# Reading a Minibinder's Interface with a DUF3168 Protein

Our starting design is a 67-residue minibinder that lays two helices across the strands and loops of its target, a DUF3168 domain-containing protein from Lactobacillales.

Target sequence: MADVLTSIYEAFKANQVIWLHCENRIKYYDYPETGSITQPYIVIDPLDAPMQSDFADQEWLTYTYLIQIDIQSKKRLHTSEIAYEVDKVMDGLGFRQYTGGADQFDSDTGIFRIAHTYRGTLYRQEIIKGEK

Starting design: GMSPKEKRIKQKRQKLGLTQQQLRKLEARVKAEEESDDEEAKKFSKETLAQLQRVVKRMEEEDKKLQ

The predicted pose of the binder on its target:
């Protein structure tokens, strides 16, 4: 049984463009201090605890998630390309991006960074079944 | 070079800055949507704004402890 973070990770791993750039550099919460920064990487960060939603008979039917996808690389166009593919994957999983995202350039490391935040509401049974 | 602690603090501050930028964009979107007839979009943006405001407040409080 997959939780939502695992579902996102596996969907990124299955995307050819994301895999080509990032390989196994797709991490939860934070990127390790020991990890390479010379090649592209992604952080999947649940910014808040899942919220119970859509109640029936005093039981909740869904969870609502707020997830930041943070994409970093040393090449601006690679970061943009990965972000485009991430948007497609997240949309396919039922998440909606709000805002146009945020970007940043870190002159100390030479890293171009794009972060998008997604909100999605998923039924509890959809998570358990592992439907795509 | 930076120590591991200093690198962690820098990463947390960068994440805060990016998330604050996203909050400002969402605030502007909610304001722009005030005149819209699309009630579903307005609800989505306002609910998301409330959630993101809480997250940013928590991150700012954590950042103050890193002094």
């Amino acid at each position: 049984m997959a939780d939502v973070l695992t579902s996102i990770y596996e969907a990124f791993k299955a995307n050819q463009v994301i895999w080509l750039h990032c390989e196994n550099r797709i991490k939860y919460y934070d990127y390790p201090e020991t990890g390479s920064i010379t090649q592209p990487y992604i952080v999947i960060d649940p910014l808040d605890a899942p919220m119970q939603s859509d109640f029936a008979d005093q039981e909740w039917l869904t969870y609502t998630y707020l997830i930041q996808i943070d994409i970093q690389s040393k090449k601006r166009l690679h970061t943009s390309e990965i972000a485009y593919e991430v948007d497609k994957v997240m949309d396919g999983l039922g998440f909606r991006q709000y805002t146009g995202g945020a970007d940043q350039f870190d002159s100390d490391t030479g890293i171009f960074r794009i972060a998008h935040t997604y909100r999605g509401t998923l039924y509890r049974q959809e998570i358990i079944k592992g439907e795509k | 070079g930076m120590s591991p602690k200093e690198k962690r603090i820098k990463q947390k501050r960068q994440k805060l800055g990016l998330t604050q930028q996203q909050l400002r964009k969402l605030e502007a979107r909610v304001k722009a949507e005030e005149e819209s007839d699309d009630e579903e979009a307005k609800k989505f943006s306002k609910e998301t704004l409330a959630q993101l405001q809480r997250v940013v407040k928590r991150m700012e409080e954590e950042d103050k402890k890193l002094q």

Helix 1 runs from the target's acidic D106 and D108, past R113, A102 and Q68, to the loop holding Y98 and T99. Helix 2 returns over the target's Y98, R119 and L66 toward L47 and D48.

Every structure here, and every gain, loss or tie in binding, is computed rather than measured. Each variant is made from, and compared with, the best design so far, which we call the parent sequence.

## 1. Q51S

In helix 2, the binder's Q51 rests against target L66 and hydrogen-bonds to R119. Which better describes the Q51S variant: a stronger binder than the parent sequence, or a weaker one?

Prediction: Neither; it binds about equally. Serine loses the hydrogen bond and only grazes L66, which suggests that glutamine's contacts add little here. The parent sequence keeps Q51.

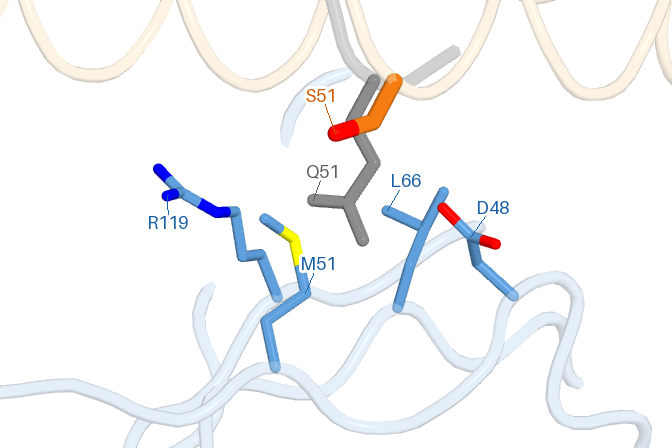
Binder edit Q51S, with the old side chain gray, the new one orange, and target D48, M51, L66 and R119 blue. Each close-up shows one of several predicted models, with close polar atoms joined by dashes; the text counts only contacts that most of the models share.

## 2. K15H and Q51N

The binder's K15, in helix 1, forms salt bridges with target D30 and D45 and hydrogen-bonds to the Y29 backbone. Binder Q51 meets target L66 and R119. How do K15H and Q51N together affect the thermodynamic favourability of binding?

Prediction: It goes down. The binder cannot be placed reliably, so we have no new contacts to read. Losing lysine's charge beside acidic residues is a plausible cause, but neither edit is tested alone.

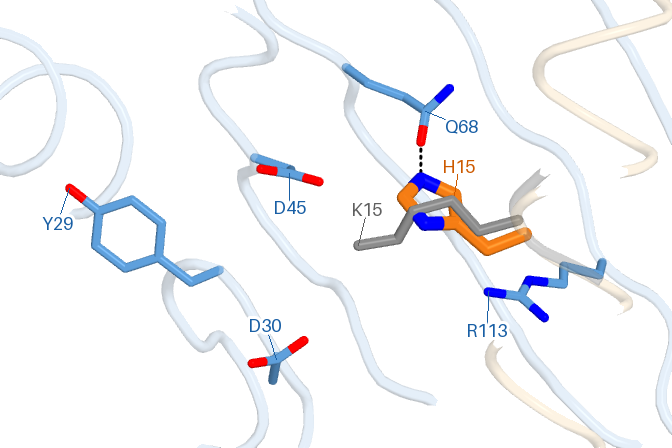
Binder edit K15H, with target Y29, D30, D45, Q68 and R113.

## 3. T19S

The binder's T19, in helix 1, hydrogen-bonds to Q68 on a target strand. Can you tell me whether T19S compromises binding?

Prediction: Yes, binding is compromised. Serine only brushes target L47 and Q68, while binder L18 shifts from target Q104 and R113 toward Q68 and A115. Threonine's methyl group may help hold its hydroxyl in bonding position.

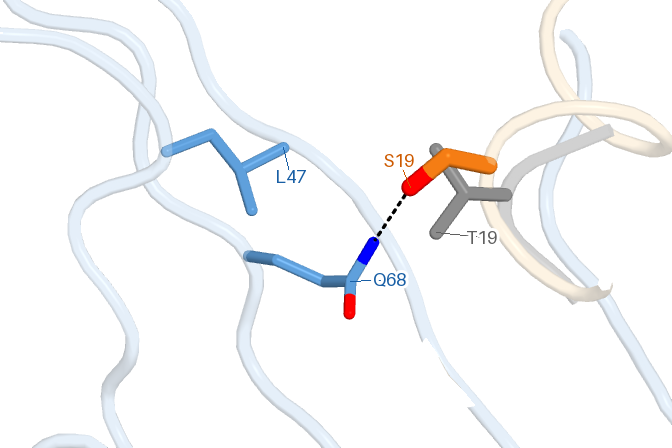
Binder edit T19S, with target L47 and Q68.

## 4. Q22V

One turn along, the binder's Q22 lies against target A102 and hydrogen-bonds to Q68, T117 and the A115 backbone. What happens to binding if we go with Q22V?

Prediction: Binding gets weaker. Valine makes only glancing contact with target Q68, T99 and T117. Its side chain cannot hydrogen-bond, so it probably leaves this polar patch unsatisfied.

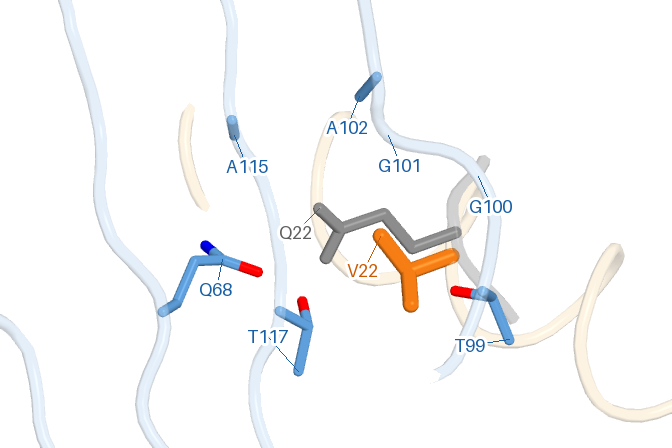
Binder edit Q22V, with target residues including Q68, T99, A102, A115 and T117.

## 5. Q11E

The binder's Q11, in helix 1, just skims target Y31. Is the Q11E variant a stronger binder than the parent sequence, or a weaker one?

Prediction: A stronger binder. Glutamate forms a salt bridge with target R113. That pairing seems to outweigh both the like charge of nearby target D70 and some losses elsewhere: binder K15 releases target Y29 and D30, and binder F44 leaves target Y98. Q11E joins the parent sequence.

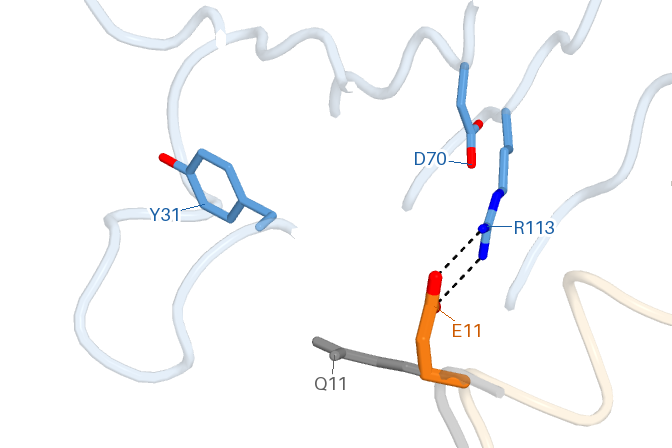
Binder edit Q11E, with target Y31, D70 and R113.

## 6. Q21W

The binder's Q21, in helix 1, sits against target A102. How does Q21W affect the favourability of binding?

Prediction: It goes down sharply. No dependable bound arrangement emerges. Tryptophan may be too bulky to lie beside this stretch of target backbone, though we have no contacts to confirm that.

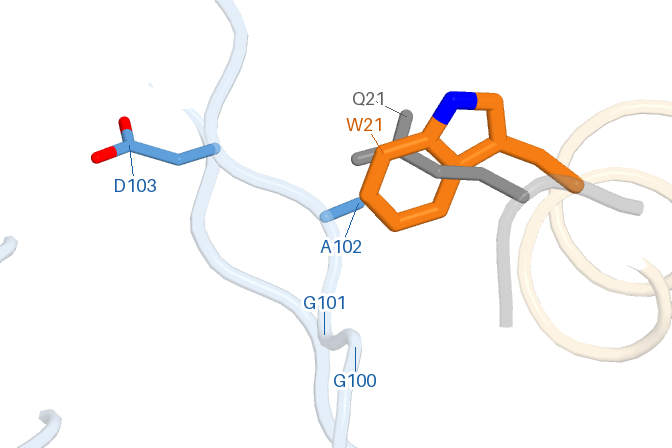
Binder edit Q21W, with target G100, G101, A102 and D103.

## 7. L18P

In the middle of helix 1, the binder's L18 nestles among target A102, D103, Q104 and R113. Does L18P compromise binding?

Prediction: Yes, severely. The binder's position on the target becomes uncertain. Proline lacks the backbone NH that a helix relies on, so it probably distorts helix 1 as well as removing leucine's packing.

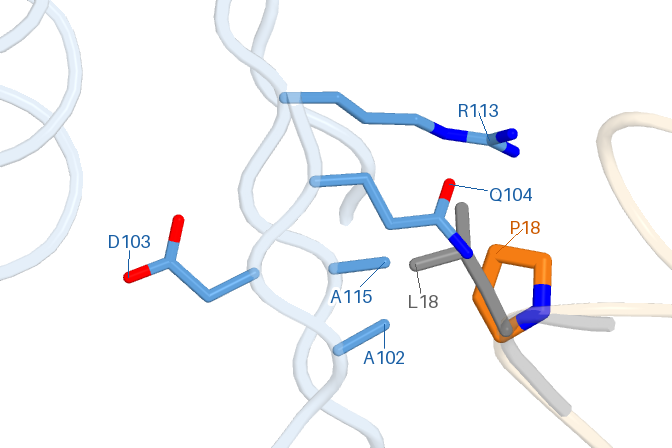
Binder edit L18P, with target A102, D103, Q104, R113 and A115.

## 8. T19Y

We return to the binder's T19 and its hydrogen bond to target Q68. What happens to binding with T19Y?

Prediction: It weakens. Tyrosine hydrogen-bonds to target D45 and leans on L47 and Q68, and binder K15 regains target Y29 and D30. However, binder Q22 trades the target's A115 backbone for that of T117, and binder V55 and R58 lose contacts with target D48. Since smaller serine also fares worse, threonine's size and shape seem to suit this spot.

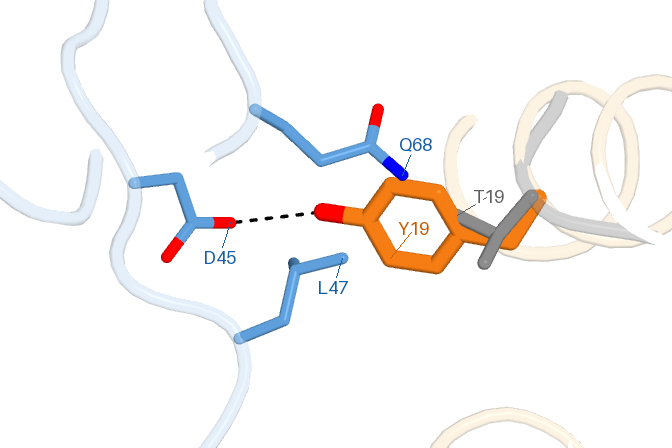
Binder edit T19Y, with target D45, L47 and Q68.

## 9. Q14N and T48R

In helix 1, the binder's Q14 touches target Q104 and hydrogen-bonds to D106 and R113. In helix 2, its T48 contacts target Y98 and hydrogen-bonds to R119. Do Q14N and T48R together make a stronger binder or a weaker one?

Prediction: A much weaker one. N14 scarcely reaches its former partners, and R48 keeps Y98 but loses R119. Asparagine may be too short, and arginine may be repelled by target R96 and R119; this variant cannot separate the two effects.

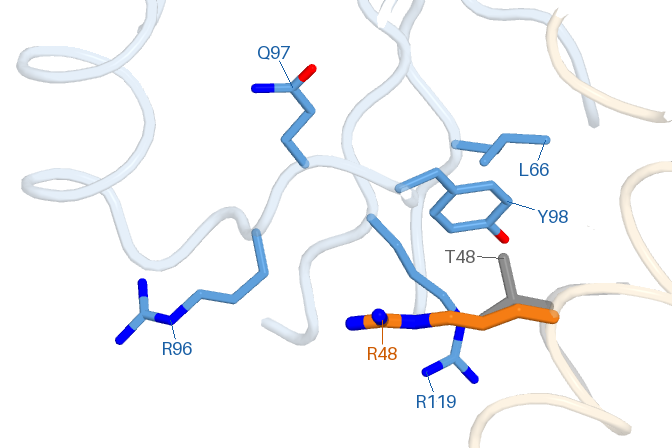
Binder edit T48R, with target L66, R96, Q97, Y98 and R119.

## 10. E11Y

The binder's E11 pairs with target R113 while lying close to acidic D70. How is the favourability of binding affected by E11Y?

Prediction: It falls. Tyrosine hydrogen-bonds to D70 and lies against R113, but the salt bridge is gone. With neutral glutamine and tyrosine both trailing glutamate, the negative charge is probably what counts.

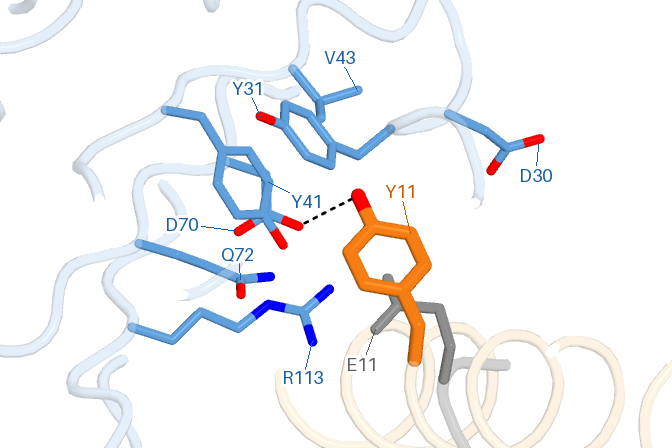
Binder edit E11Y, with target residues including Y31, D70 and R113.

## 11. T48D and V55Y

Along helix 2, the binder's T48 meets target Y98 and R119, and its V55 covers target L47 and D48. Would you say that T48D with V55Y compromises binding?

Prediction: Yes, it does. Binder D48 forms salt bridges with target R96 and R119 and still touches Y98. Y55 retains only target L47, and binder R58 loses its hydrogen bond to the L47 backbone. The cost of stripping water from aspartate, or tyrosine's bulk, may outweigh the new bridges, but we cannot tell which edit is responsible.

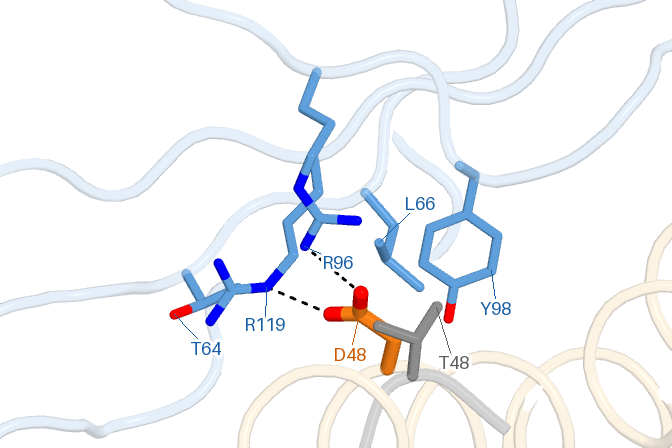
Binder edit T48D, with target T64, L66, R96, Y98 and R119.

## 12. F44L

In the parent sequence, F44 of helix 2 rests on target R119. What happens to binding if we go with F44L?

Prediction: It improves. Leucine settles against target Y98 instead. The smaller side chain may fit more easily, but the contacts alone do not explain the gain, since phenylalanine also reaches Y98 in some weaker designs. F44L is carried forward with Q11E.

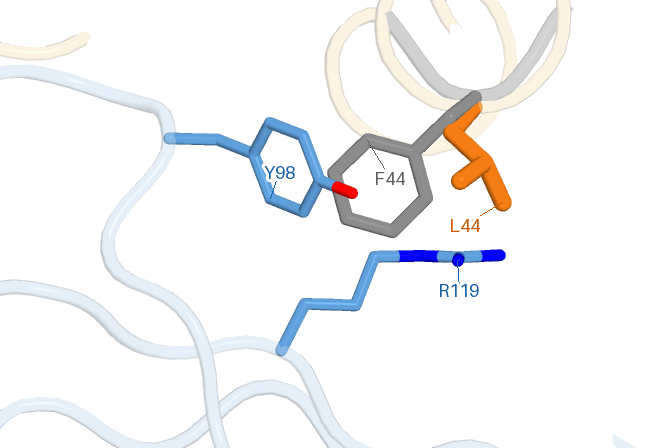
Binder edit F44L, with target Y98 and R119.

## 13. E11Q and L52W

The binder's E11 bridges to target R113, and its L52, in helix 2, touches target L66. Which better describes the variant with E11Q and L52W: stronger than the parent sequence, or weaker?

Prediction: Far weaker. The complex is too uncertain to show contacts. E11Q undoes an earlier gain, and tryptophan may crowd the interface, but each edit's share is unknown.

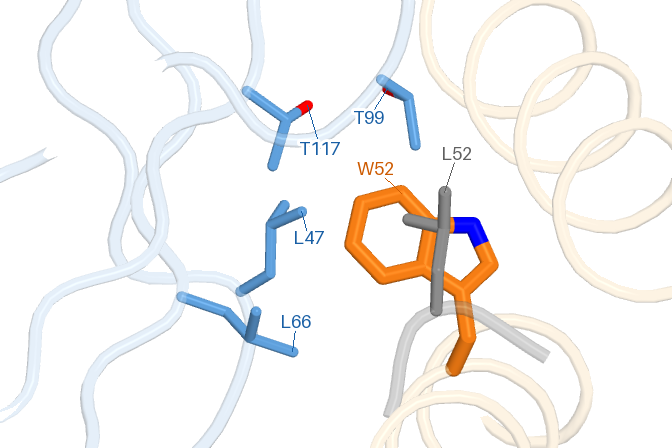
Binder edit L52W, with target L47, L66, T99 and T117.

## 14. L26V

The binder's L26, in helix 1, lies across Y98 and T99 in a target loop. What does L26V do to the favourability of binding?

Prediction: It lowers it. Valine keeps T99, which binder K25 now also touches, but loses Y98. Leucine's extra length is probably needed to reach the aromatic ring.

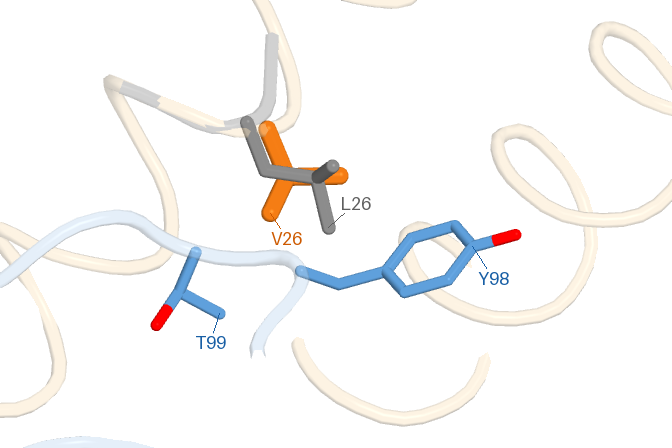
Binder edit L26V, with target Y98 and T99.

## 15. G17A and Q22N

In helix 1, the binder's G17 has no lasting contact with the target. Its Q22 touches target T99 and A102 and hydrogen-bonds to Q68, T117 and the A115 backbone. Can you tell me whether G17A with Q22N compromises binding?

Prediction: It doesn't; it strengthens it. N22 preserves those hydrogen bonds, as valine could not, and adds one to the A102 backbone. Binder Q51 also gains a hydrogen bond to target D48, while binder T48 loses its bond to target R119 and picks up Y98. A17 still has no regular partner, but alanine favours a helix more than glycine does. Either edit or both could be helping, and both enter the parent sequence.

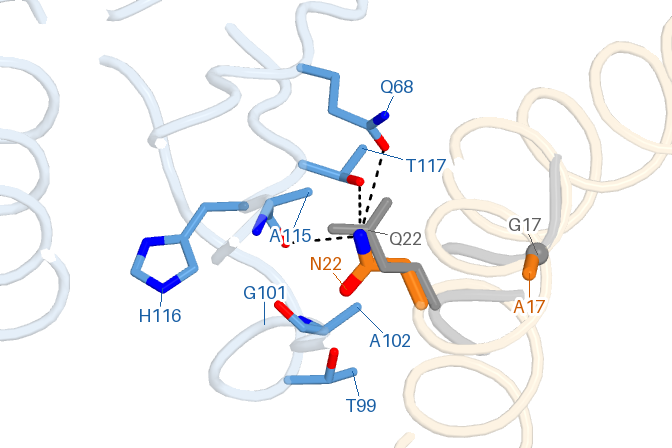
Binder edits Q22N and G17A, with target residues including Q68, A102, A115 and T117.

## 16. Q14H

The binder's Q14 still lies against target Q104 and hydrogen-bonds to D106 and R113. What happens to binding with Q14H?

Prediction: It gets much weaker. Histidine touches D106 and R113 but hydrogen-bonds only to R113, and it loses Q104. Its rigid ring apparently cannot match glutamine's flexible amide, which can donate to aspartate while accepting from arginine.

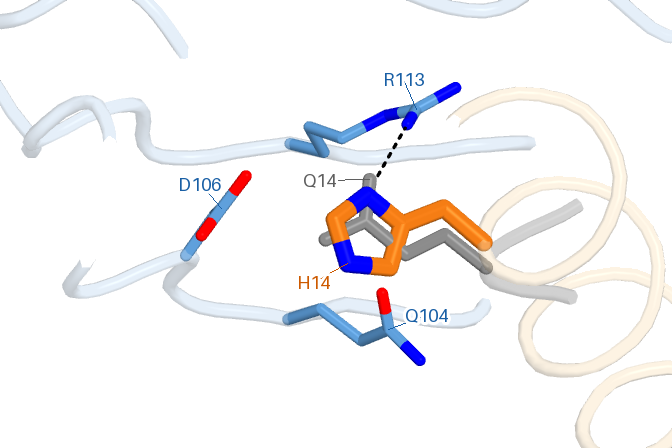
Binder edit Q14H, with target Q104, D106 and R113.

## 17. Q14K

Consider the same binder glutamine, beside target Q104, D106 and R113. Is the Q14K variant a stronger binder than the parent sequence, or a weaker one?

Prediction: A far weaker one. Lysine forms a salt bridge with D106 but gives up Q104 and R113. Binder K10 loses its own bridge to D106, and binder Q21 loses its hydrogen bond to the target's D103 backbone. The new charge probably competes with K10 and sits poorly beside R113.

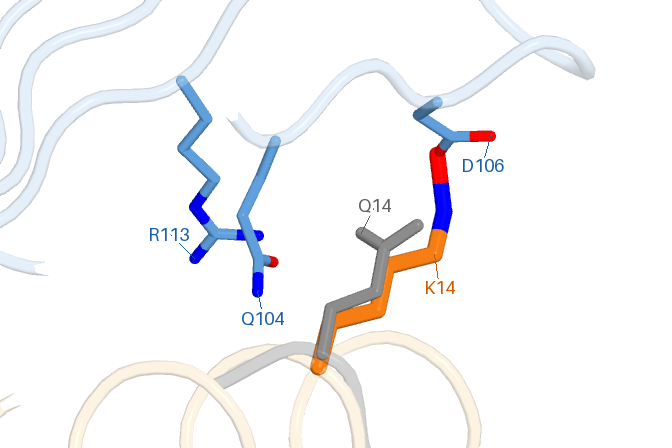
Binder edit Q14K, with target Q104, D106 and R113.

## What does this target want from a binder?

The best design overall carries Q11E, G17A, Q22N and F44L. It is predicted to bind far better than the starting design, and its interface is modelled with confidence.

Final design: GMSPKEKRIKEKRQKLALTQQNLRKLEARVKAEEESDDEEAKKLSKETLAQLQRVVKRMEEEDKKLQ

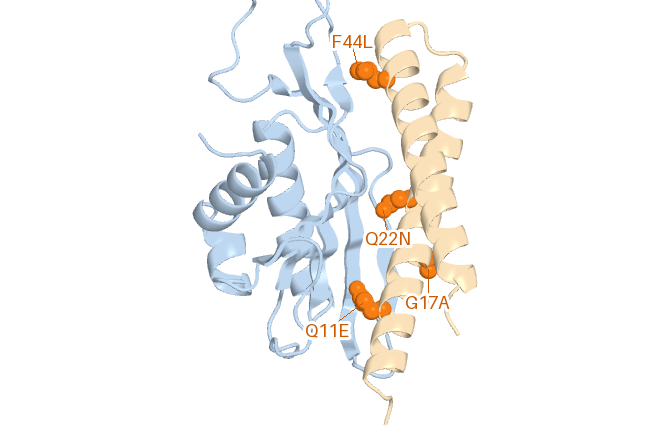
The whole final complex, with the target pale blue, the binder pale orange, and side chains that differ from the start as orange spheres.

The predictions favour an interface carried largely by helix 1. Around target R113, they prefer glutamate at binder position 11 for a salt bridge, glutamine at 14 to link R113 with D106, and leucine at 18 for packing. Around target Q68, they prefer threonine at 19 and a hydrogen-bonding amide at 22, with asparagine doing best in the company of alanine at 17. Leucine at 26 reaches target Y98. Lysines at 10 and 15 meet target aspartates, though neither is tested alone.

On helix 2, the predictions favour leucine over phenylalanine at 44, although L44 has no steady target contact in the final model, and they tolerate serine at 51. Compact T48 and V55 look worth keeping, on the evidence of paired edits only.

They disfavour proline at 18, tryptophan at 21, valine at 22 or 26, serine or tyrosine at 19, and every replacement tried at 14. Large aromatics at 52 and 55 are suspect too. A new salt bridge or hydrogen bond does not guarantee better predicted binding, so always ask which existing contacts it displaces.